The target is a nucleotidyltransferase domain-containing protein from Bacillota.

Target sequence: MKFGISGDTLSIIISTLREFAEIKKASVFGSRALGNYKNGSDIDLVVFGPEVTTEIINLLSIKLNEELSLPYYFDVIHYETLDSKELKEHVDTFAKGFYP

Starting antibody Fv, numbered sequentially along each chain: VH: EVQLVQSGAEVKKPGESLKISCKGSGYSYTYNRFGWVRQMPGKGLEWMGYIRLLDPQTRYSEKFKVQVTISADKSISTAYLQWSSLKASDTAMYYCARMDKDYFQGKRDYVWGQGTLVTVSS VL: DIVMTQTPLSLSVTPGQPASISCRSSQSFLGEDADGYIHWYLQKPGQSPQLLIYEVSNRASGVPDRFSGSGSGTDFTLKISRVEAEDVGVYYCMQEIRKRWTFGQGTKVEIK

Structure prediction before any mutation:
């Protein structure tokens, strides 16, 4: 169990990220990075890559939330276009890399 | 601190277009996710969809997906609900609501706007 | 489709007496961890809905302790230990699943 996520589920997430060449790195943030999550807590993902587009974020979100039948809600954001100072500081301080 | 201020009441005829607004203010360091909720006269609450201003990203209730357009102007923290051709059955109170959580304080405090009454009649 | 069923739909209560409202979800989500995603709202006459209880049992800021929430799985309850005149309005349970909201039909509470 890493971030309160089973190894099988984490492997599926990694395989899905690998389908998008534009995504260079990914990290977990929010409660699962802080360790204060509940079983049903969102999986908050930040992806990194200068060529990641809004379309790629939307496609990734659809795969994770609708196509793969995983028992989690995934909130996916893109680091390079992030303009919330407070959210960026949280990611910089607490996010935990897991991909590649 | 967080406030949602909606545009004023509207009286329209069937077939006209309409765009109503919800302006957010106050501190927000998450996704700025704003939802729309319809309440027909004497009826309950119906979730219509949301927009996450960060991207933006929209999601619709299946019932409303083809009936309305949800959009935003991130530069002024404003979400919109729009009809291209109003029907009498669109007569309702429309609320916007914040759908985010505060990651740092751990509290959910879903703030609601004051509502926009839309009346569609001949 | 998720359906949230409230009972009763209408409740007439003598001031000072308790009231209880039930909310049942047609499905359990996230393996019975609905505790994080069930909320209760009060819509007083002529007002916007206001949050009373979040995540099953946590009172929102400024909500008196005569309001309490409980439940698990598919069955949830809002209790008012002593109903006051200011408690009149329509009470809604709401399930938030994957950032989609589903409201119950509402329970109208009146003073008698």
């Amino acid at each position: 169990m890493k971030f309160g996520i089973s190894g099988d589920t984490l492997s599926i997430i990694i395989s899905t990220l690998r389908e998008f060449a534009e995504i260079k790195k990914a990290s977990v943030f929010g409660s699962r990075a802080l360790g204060n999550y509940k079983n049903g807590s969102d999986i908050d993902l930040v992806v990194f890559g200068p060529e990641v587009t809004t379309e790629i974020i939307n496609l990734l979100s659809i795969k994770l939330n609708e196509e793969l039948s995983l028992p989690y809600y995934f909130d996916v954001i893109h680091y390079e276009t992030l303009d919330s100072k407070e959210l960026k500081e949280h990611v910089d301080t607490f996010a935990k890399g897991f991909y590649p | 601190e967080v406030q949602l201020v909606q545009s004023g009441a509207e009286v329209k005829k069937p077939g006209e277009s309409l765009k109503i607004s919800c302006k957010g203010s106050g501190y927000s360091y998450t996704y700025n996710r704003f939802g729309w909720v319809r309440q027909m006269p004497g009826k309950g609450l119906e979730w219509m969809g949301y927009i996450r201003l960060l991207d933006p990203q929209t999601r619709y209730s299946e019932k409303f997906k083809v009936q309305v357009t949800i959009s935003a102007d991130k530069s002024i923290s404003t979400a919109y609900l729009q009809w291209s051709s109003l029907k009498a059955s669109d007569t309702a109170m429309y609320y916007c609501a914040r759908m985010d959580k505060d990651y740092f304080q751990g509290k959910r405090d879903y703030v609601w706007g004051q509502g926009t009454l839309v009346t569609v009649s001949s | 489709d998720i359906v949230m069923t409230q009972t009763p739909l209408s409740l007439s209560v003598t001031p000072g007496q308790p009231a209880s409202i039930s909310c049942r979800s047609s499905q359990s989500f996230l393996g019975e961890d609905a505790d994080g995603y069930i909320h209760w709202y009060l819509q007083k006459p002529g007002q916007s809905p206001q949050l009373l209880i979040y995540e099953v049992s946590n009172r929102a800021s400024g909500v008196p302790d005569r309001f309490s929430g409980s439940g698990s799985g598919t069955d949830f309850t809002l209790k008012i230990s002593r109903v006051e005149a200011e408690d009149v309005g329509v009470y809604y349970c709401m399930q938030e699943i994957r950032k989609r909201w589903t409201f119950g039909q509402g329970t109208k509470v009146e003073i008698k």

All structures and binding effects here are model predictions, and experiments might show something different.

## Candidate 1: light L30M and Y37L

For the light L30M and Y37L variant, predicted affinity declines from the starting design, which serves as the reference. Both original CDR-L1 residues rest against target G40: light Y37 also hydrogen-bonds to its backbone, and light L30 reaches target P71. Leucine cannot supply the tyrosine's hydrogen bond, a plausible cost, but the candidate cannot be placed reliably enough to tell.

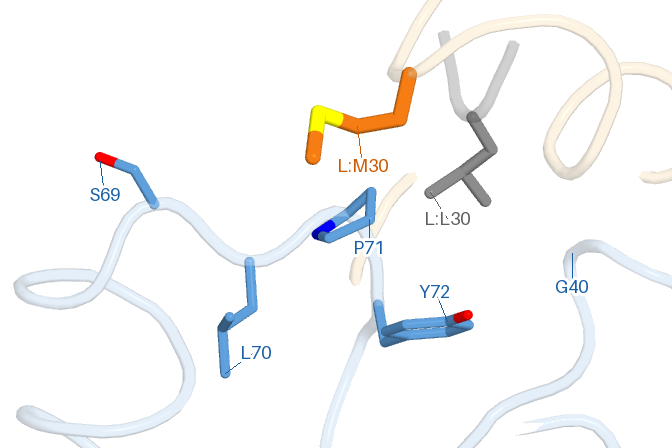
Light L30M overlaid on the reference pose near target G40 and P71, with the old side chain gray, the new one orange and target residues blue. These views use one predicted model apiece and draw its polar contacts as dashes; only those that persist from model to model count as bonds in the text.

## Candidate 2: heavy R52K and D55A

With heavy R52K and D55A, the binder is a weaker predicted hit than the reference. Lysine keeps the CDR-H2 salt bridge to target D75 but loses arginine's hydrogen bond to the target V76 backbone. Alanine gives up only glancing contact with target T54 and I57. The pose shifts, and heavy Y31 and light Y37 lose their hydrogen bonds. Positive charge alone may be insufficient where arginine's broad guanidinium group serves two partners.

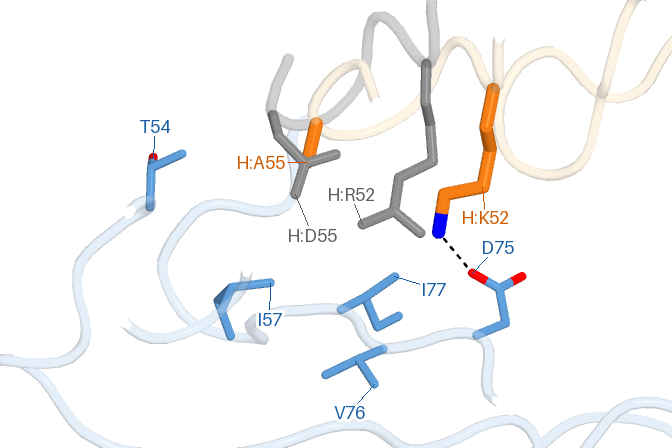
Heavy R52K and D55A near target T54, I57, D75 and V76.

## Candidate 3: heavy R59H, light D33Y

Computed binding for heavy R59H with light D33Y is weaker. In the reference, light D33 lies against target N39, while heavy R59 has no stable partner. The candidate's placement is uncertain, so contacts do not explain the decline.

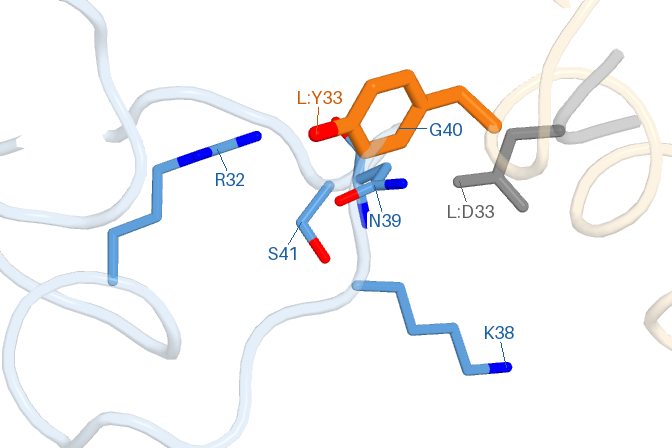
Light D33Y overlaid on the reference pose near target K38, N39 and G40.

## Candidate 4: heavy Y50N and R52S, light Y37G

Grafting heavy Y50N and R52S and light Y37G onto the reference loosens its predicted grip. Heavy Y50 only grazes target Y73, but heavy R52 holds target D75 and V76, and light Y37 bonds to target G40. No dependable pose emerges, though serine and glycine are probably too short to preserve those links.

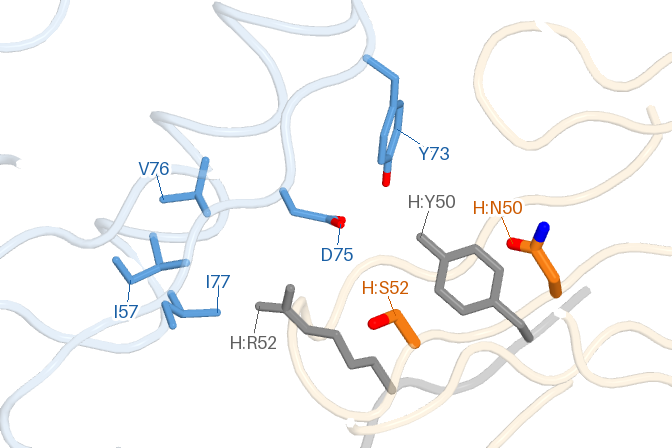
Heavy R52S and Y50N near target Y73, D75 and V76.

## Candidate 5: heavy T30L, light R98I

For the heavy T30L and light R98I variant, predicted affinity falls sharply. Heavy T30 merely brushes target L87, whereas light R98 in CDR-L3 bonds to the target L70 backbone and leans on target Y73. Isoleucine has no side-chain hydrogen-bond donor, which may matter, although the new contacts are unresolved.

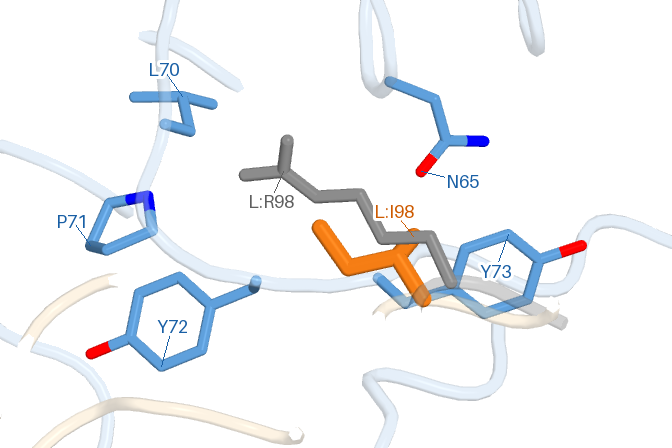
Light R98I overlaid on the reference pose near target L70 and Y73.

## Candidate 6: heavy Y27K, R52Y and R59T

The binder with heavy Y27K, R52Y and R59T is a weaker predicted hit. The replacements remove the ring against target E86, the arginine paired with target D75 and an arginine with no regular partner. Losing the salt bridge is a reasonable suspect, but there is no trustworthy pose to check.

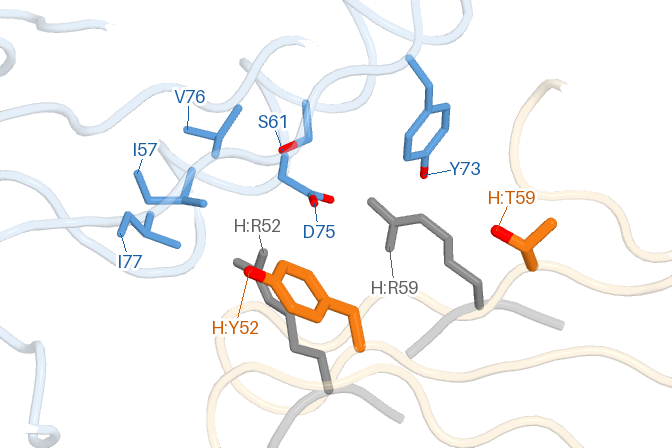
Heavy R52Y and R59T near target S61, Y73 and D75.

## Candidate 7: heavy T30P and Q105T

Computed binding for heavy T30P with Q105T is much tighter. Where heavy T30 only skims target L87, proline packs against both target E86 and L87. Heavy position 105 makes no lasting contact before or after. Elsewhere, heavy Y103 gains a backbone-to-backbone hydrogen bond with target S31, heavy K101 packs against target D42, and light R100 forms a salt bridge with target E66, although heavy Y31 and L54 leave target I77.

Proline restricts the backbone and may settle CDR-H1 in a useful shape, but neither replacement is tested alone. Both carry forward into the new reference.

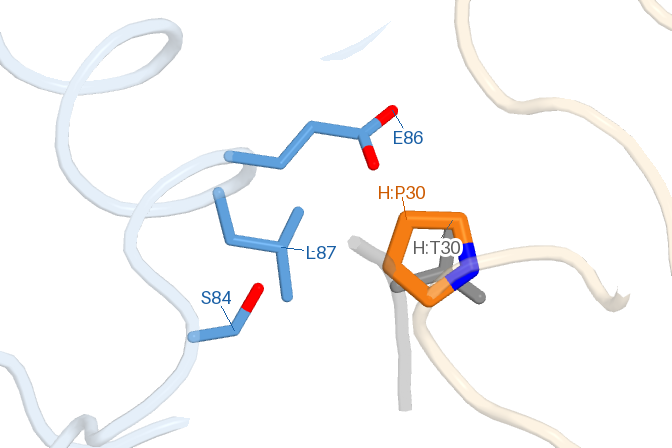
Heavy T30P near target S84, E86 and L87.

## Candidate 8: heavy P56F, light E96G

Adding heavy P56F and light E96G to the reference loosens its modelled grip. Neither position steadily contacts the target in either form. Heavy P30 loses target E86, while heavy Y31 regains target I77. These contacts explain little; removing a proline and introducing a glycine may make the loops more flexible.

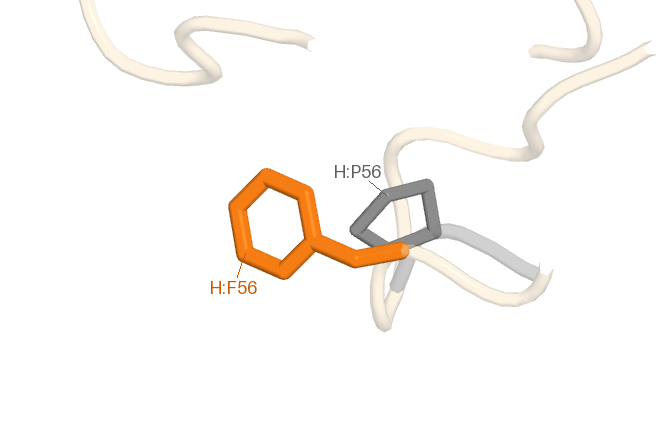
Heavy P56F, with no target residue close enough to draw.

## Candidate 9: heavy R52Q, light R98K

For the heavy R52Q and light R98K variant, predicted affinity drops steeply. In the reference, light R98 now bonds to the backbones of target N65, L70 and Y72, and heavy R52 still pairs with target D75. Glutamine removes a charge, while lysine keeps one with fewer hydrogen-bonding options. The pose is uncertain, and the two effects cannot be separated here.

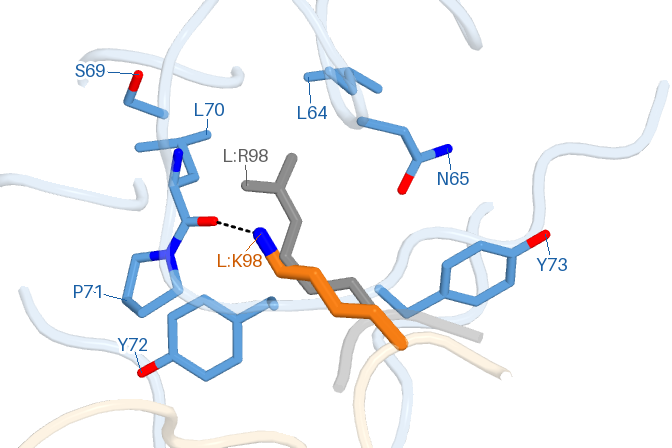
Light R98K near target N65, L70, Y72 and Y73.

## Candidate 10: heavy Y31W, light E55D and K99I

With heavy Y31W and light E55D and K99I, the binder is a far weaker predicted hit. Tryptophan trades the hydrogen bond to target D44 for packing against target L87. The shorter aspartate hardly reaches target K38, and isoleucine contacts target N65 and Y73 but cannot pair with target D42. Heavy R108 picks up that aspartate, apparently without compensating for the lost polar links and the lost packing of heavy P30 and L54.

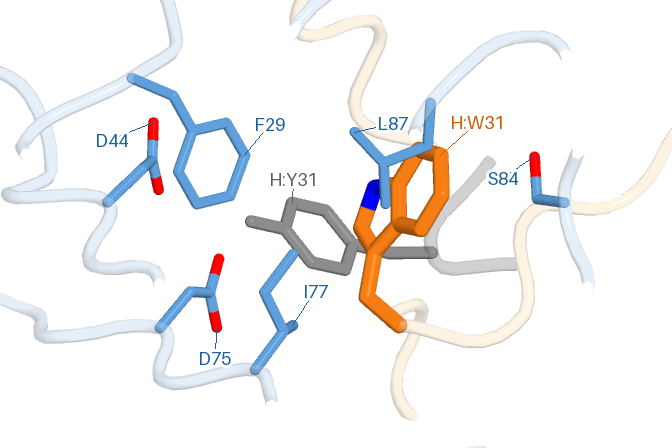
Heavy Y31W near target D44, D75 and L87.

## Candidate 11: light L30Y and K99S

Computed binding for light L30Y with K99S is much weaker. Tyrosine makes fuller contact with target P71 than leucine does. Serine stays against target Y73 but gives up the salt bridge to target D42, and heavy Y31 loses target D44 and D75. The added packing seems a poor exchange for contact with these acidic residues.

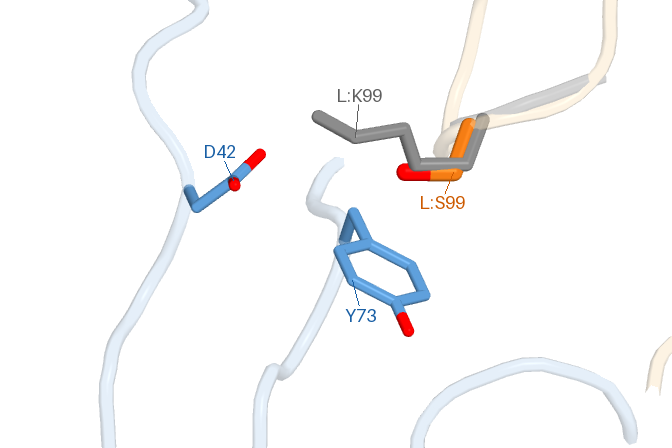
Light K99S near target D42 and Y73.

## Candidate 12: heavy Y103I, light A34I and R98K

Grafting heavy Y103I and light A34I and R98K onto the reference improves its predicted grip. In CDR-H3, heavy I103 keeps target H90 and gains target F29, giving up target G30, L87 and the backbone bond to target S31. A compact hydrophobic side chain may fit better against those two rings. Light I34, like the alanine, has no stable target contact.

Light K98 loses the bond to the target Y72 backbone but retains those to target N65 and L70, along with packing on target Y72 and Y73. Lysine is thus tolerated here, which suggests heavy R52Q is the larger problem in candidate 9. No single replacement can take the credit, and all three enter the reference.

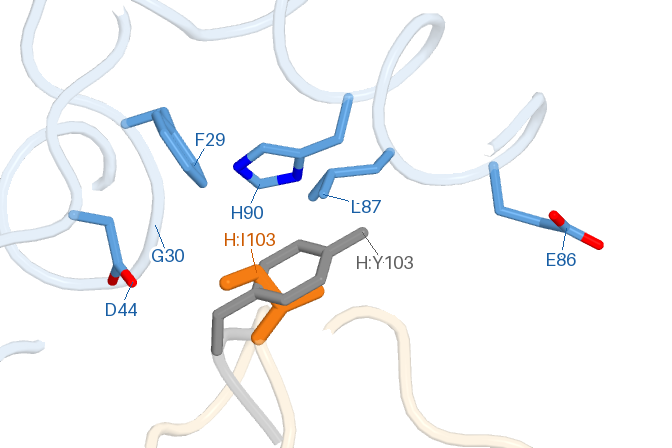
Heavy Y103I near target F29, G30, L87 and H90.

## Candidate 13: heavy F104Y, light K99G

For the heavy F104Y and light K99G variant, predicted affinity declines. Tyrosine preserves phenylalanine's contacts with target L34, N36, H90 and F94. Glycine loses the salt bridge to target D42 and most contact with target Y73, making it the likelier cause, even though heavy K101 gains a bridge to target D75.

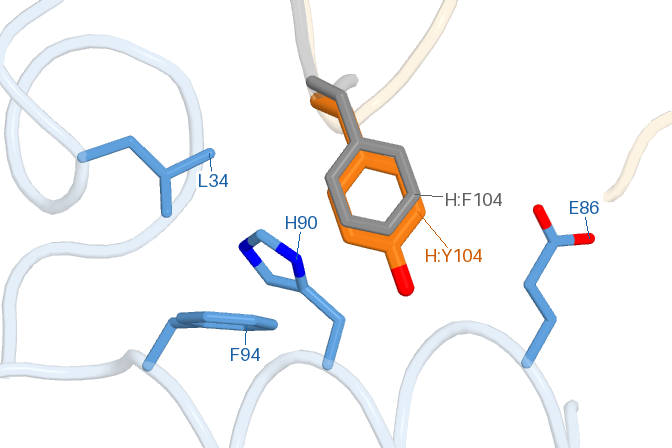
Heavy F104Y near target L34, H90 and F94.

## Candidate 14: heavy K101A, light D33H and K98F

The binder with heavy K101A and light D33H and K98F is a much weaker predicted hit. Alanine removes salt bridges to target D42 and D44. Phenylalanine lies against target L70 and Y72 without lysine's hydrogen bonds, while histidine keeps target N39 and adds target Y72. Heavy R108 again pairs with target D42, but losing both lysines probably outweighs the gains.

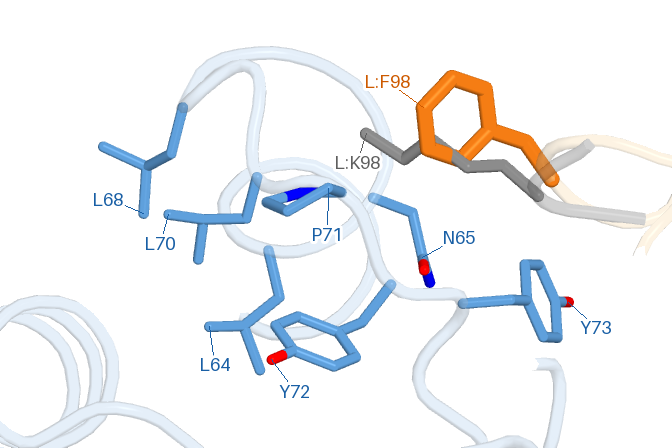
Light K98F near target N65, L70 and Y72.

## Candidate 15: heavy R52H, light D33Y

Computed binding for heavy R52H with light D33Y is far weaker. Histidine, shorter and mostly neutral, scarcely reaches target D75 and loses the bond to target V76. Tyrosine contacts target P71 in place of N39, and heavy Y31 loses its bond to target D44. The result fits a need for arginine at heavy 52, though light D33Y also appears in the weaker candidate 3.

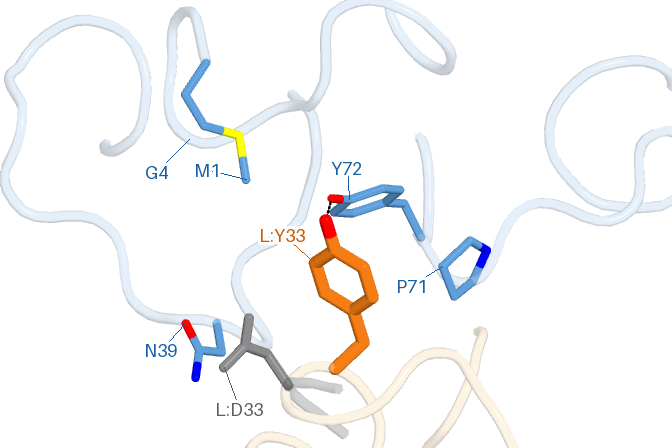
Light D33Y near target N39, P71 and Y72, with the reference binder overlaid on the new pose.

## Candidate 16: heavy L54I, light L30I and K99V

Adding heavy L54I and light L30I and K99V greatly loosens the reference's modelled grip. Heavy I54 loses target L82 and L87, and light I30 loses target P71. Isoleucine branches closer to the backbone than leucine, which may spoil the fit despite their equal size. Valine keeps target Y73 but forfeits the salt bridge to target D42, so both shape and charge may contribute.

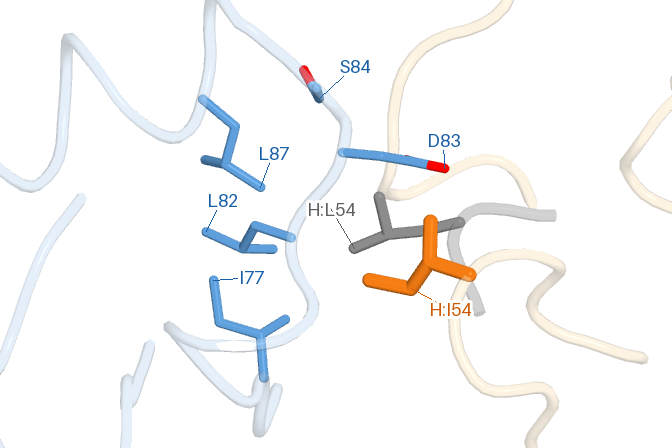
Heavy L54I near target I77, L82 and L87.

## Candidate 17: heavy R33L and Q57D, light Y37E

For the variant with heavy R33L and Q57D and light Y37E, predicted affinity falls sharply. Leucine exchanges a salt bridge with target D75 for packing on target Y73. Aspartate loses the hydrogen bond to target S61, glutamate only grazes target G40, and the pose shifts. Each replacement makes the binder more negative, which probably suits this acidic surface poorly.

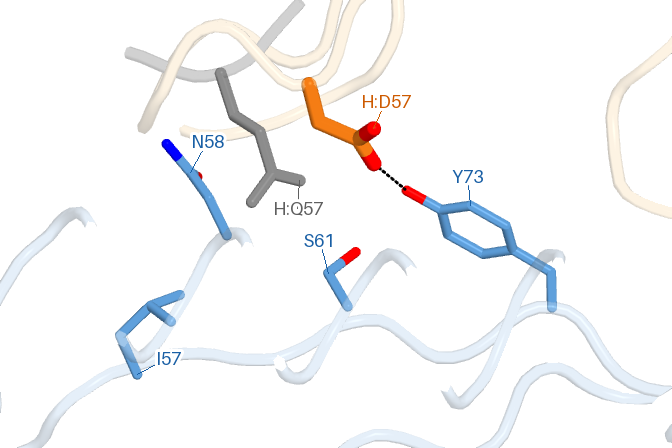
Heavy Q57D near target N58, S61 and Y73.

## Candidate 18: heavy D55I and K101H, light R100Y

With heavy D55I and K101H and light R100Y, the binder is a far weaker predicted hit. Isoleucine gains packing on target I77, but histidine loses the bridges to target D42 and D44, and tyrosine loses the one to target E66. The pose moves, and heavy R33 also releases target D75. Again, hydrophobic contact seems unable to replace charge pairing.

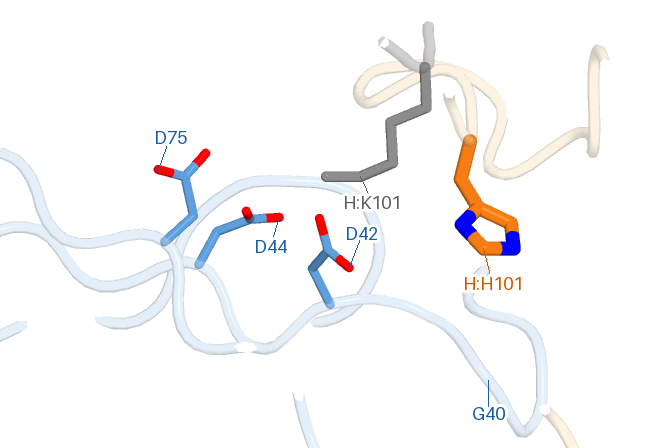
Heavy K101H near target G40, D42, D44 and D75.

## What the predictions favor

The best design is candidate 12, with much stronger predicted binding than the start and a confidently modelled interface. It carries heavy T30P, Y103I and Q105T and light A34I and R98K.

Final sequence: VH: EVQLVQSGAEVKKPGESLKISCKGSGYSYPYNRFGWVRQMPGKGLEWMGYIRLLDPQTRYSEKFKVQVTISADKSISTAYLQWSSLKASDTAMYYCARMDKDIFTGKRDYVWGQGTLVTVSS VL: DIVMTQTPLSLSVTPGQPASISCRSSQSFLGEDIDGYIHWYLQKPGQSPQLLIYEVSNRASGVPDRFSGSGSGTDFTLKISRVEAEDVGVYYCMQEIKKRWTFGQGTKVEIK

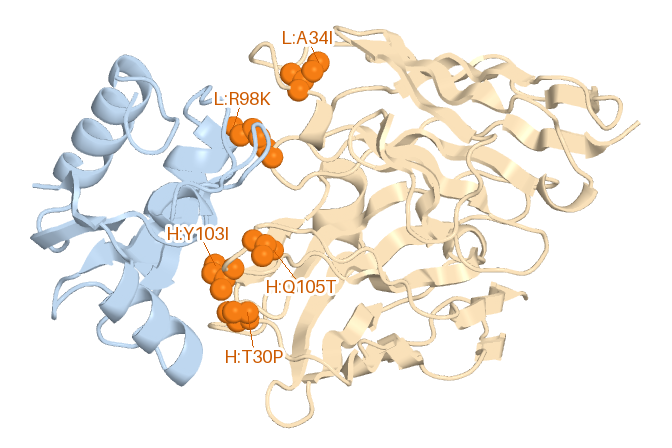
The final complex, with the target pale blue, the binder pale orange and side chains that differ from the start as orange spheres.

Because every candidate combines replacements, preferences at single positions are inferences. The predictions chiefly favor long, positive side chains facing the target's acids: heavy R33 and R52 at target D75, heavy K101 at target D42 and D44, light K99 at target D42, and heavy R59 and light R100 at target E66. They also favor hydrogen-bond donors, with heavy Y31 serving target D44 and lysine or arginine at light 98 serving the backbone around target L70. Light E55 supplies the reach to pair with target K38.

Around these polar contacts, the favored packing places heavy P30 and L54 against target L87, heavy I103 against target F29 and H90, and heavy F104 against target L34, H90 and F94. Light L30 and Y37 cover target P71 and G40, respectively.

The predictions argue against replacing heavy R52, even with lysine, removing the charge at light 99 or heavy 101, adding negative charge toward the acidic surface, or trading salt bridges for hydrophobic bulk. Even a leucine-to-isoleucine replacement can forfeit a modelled contact.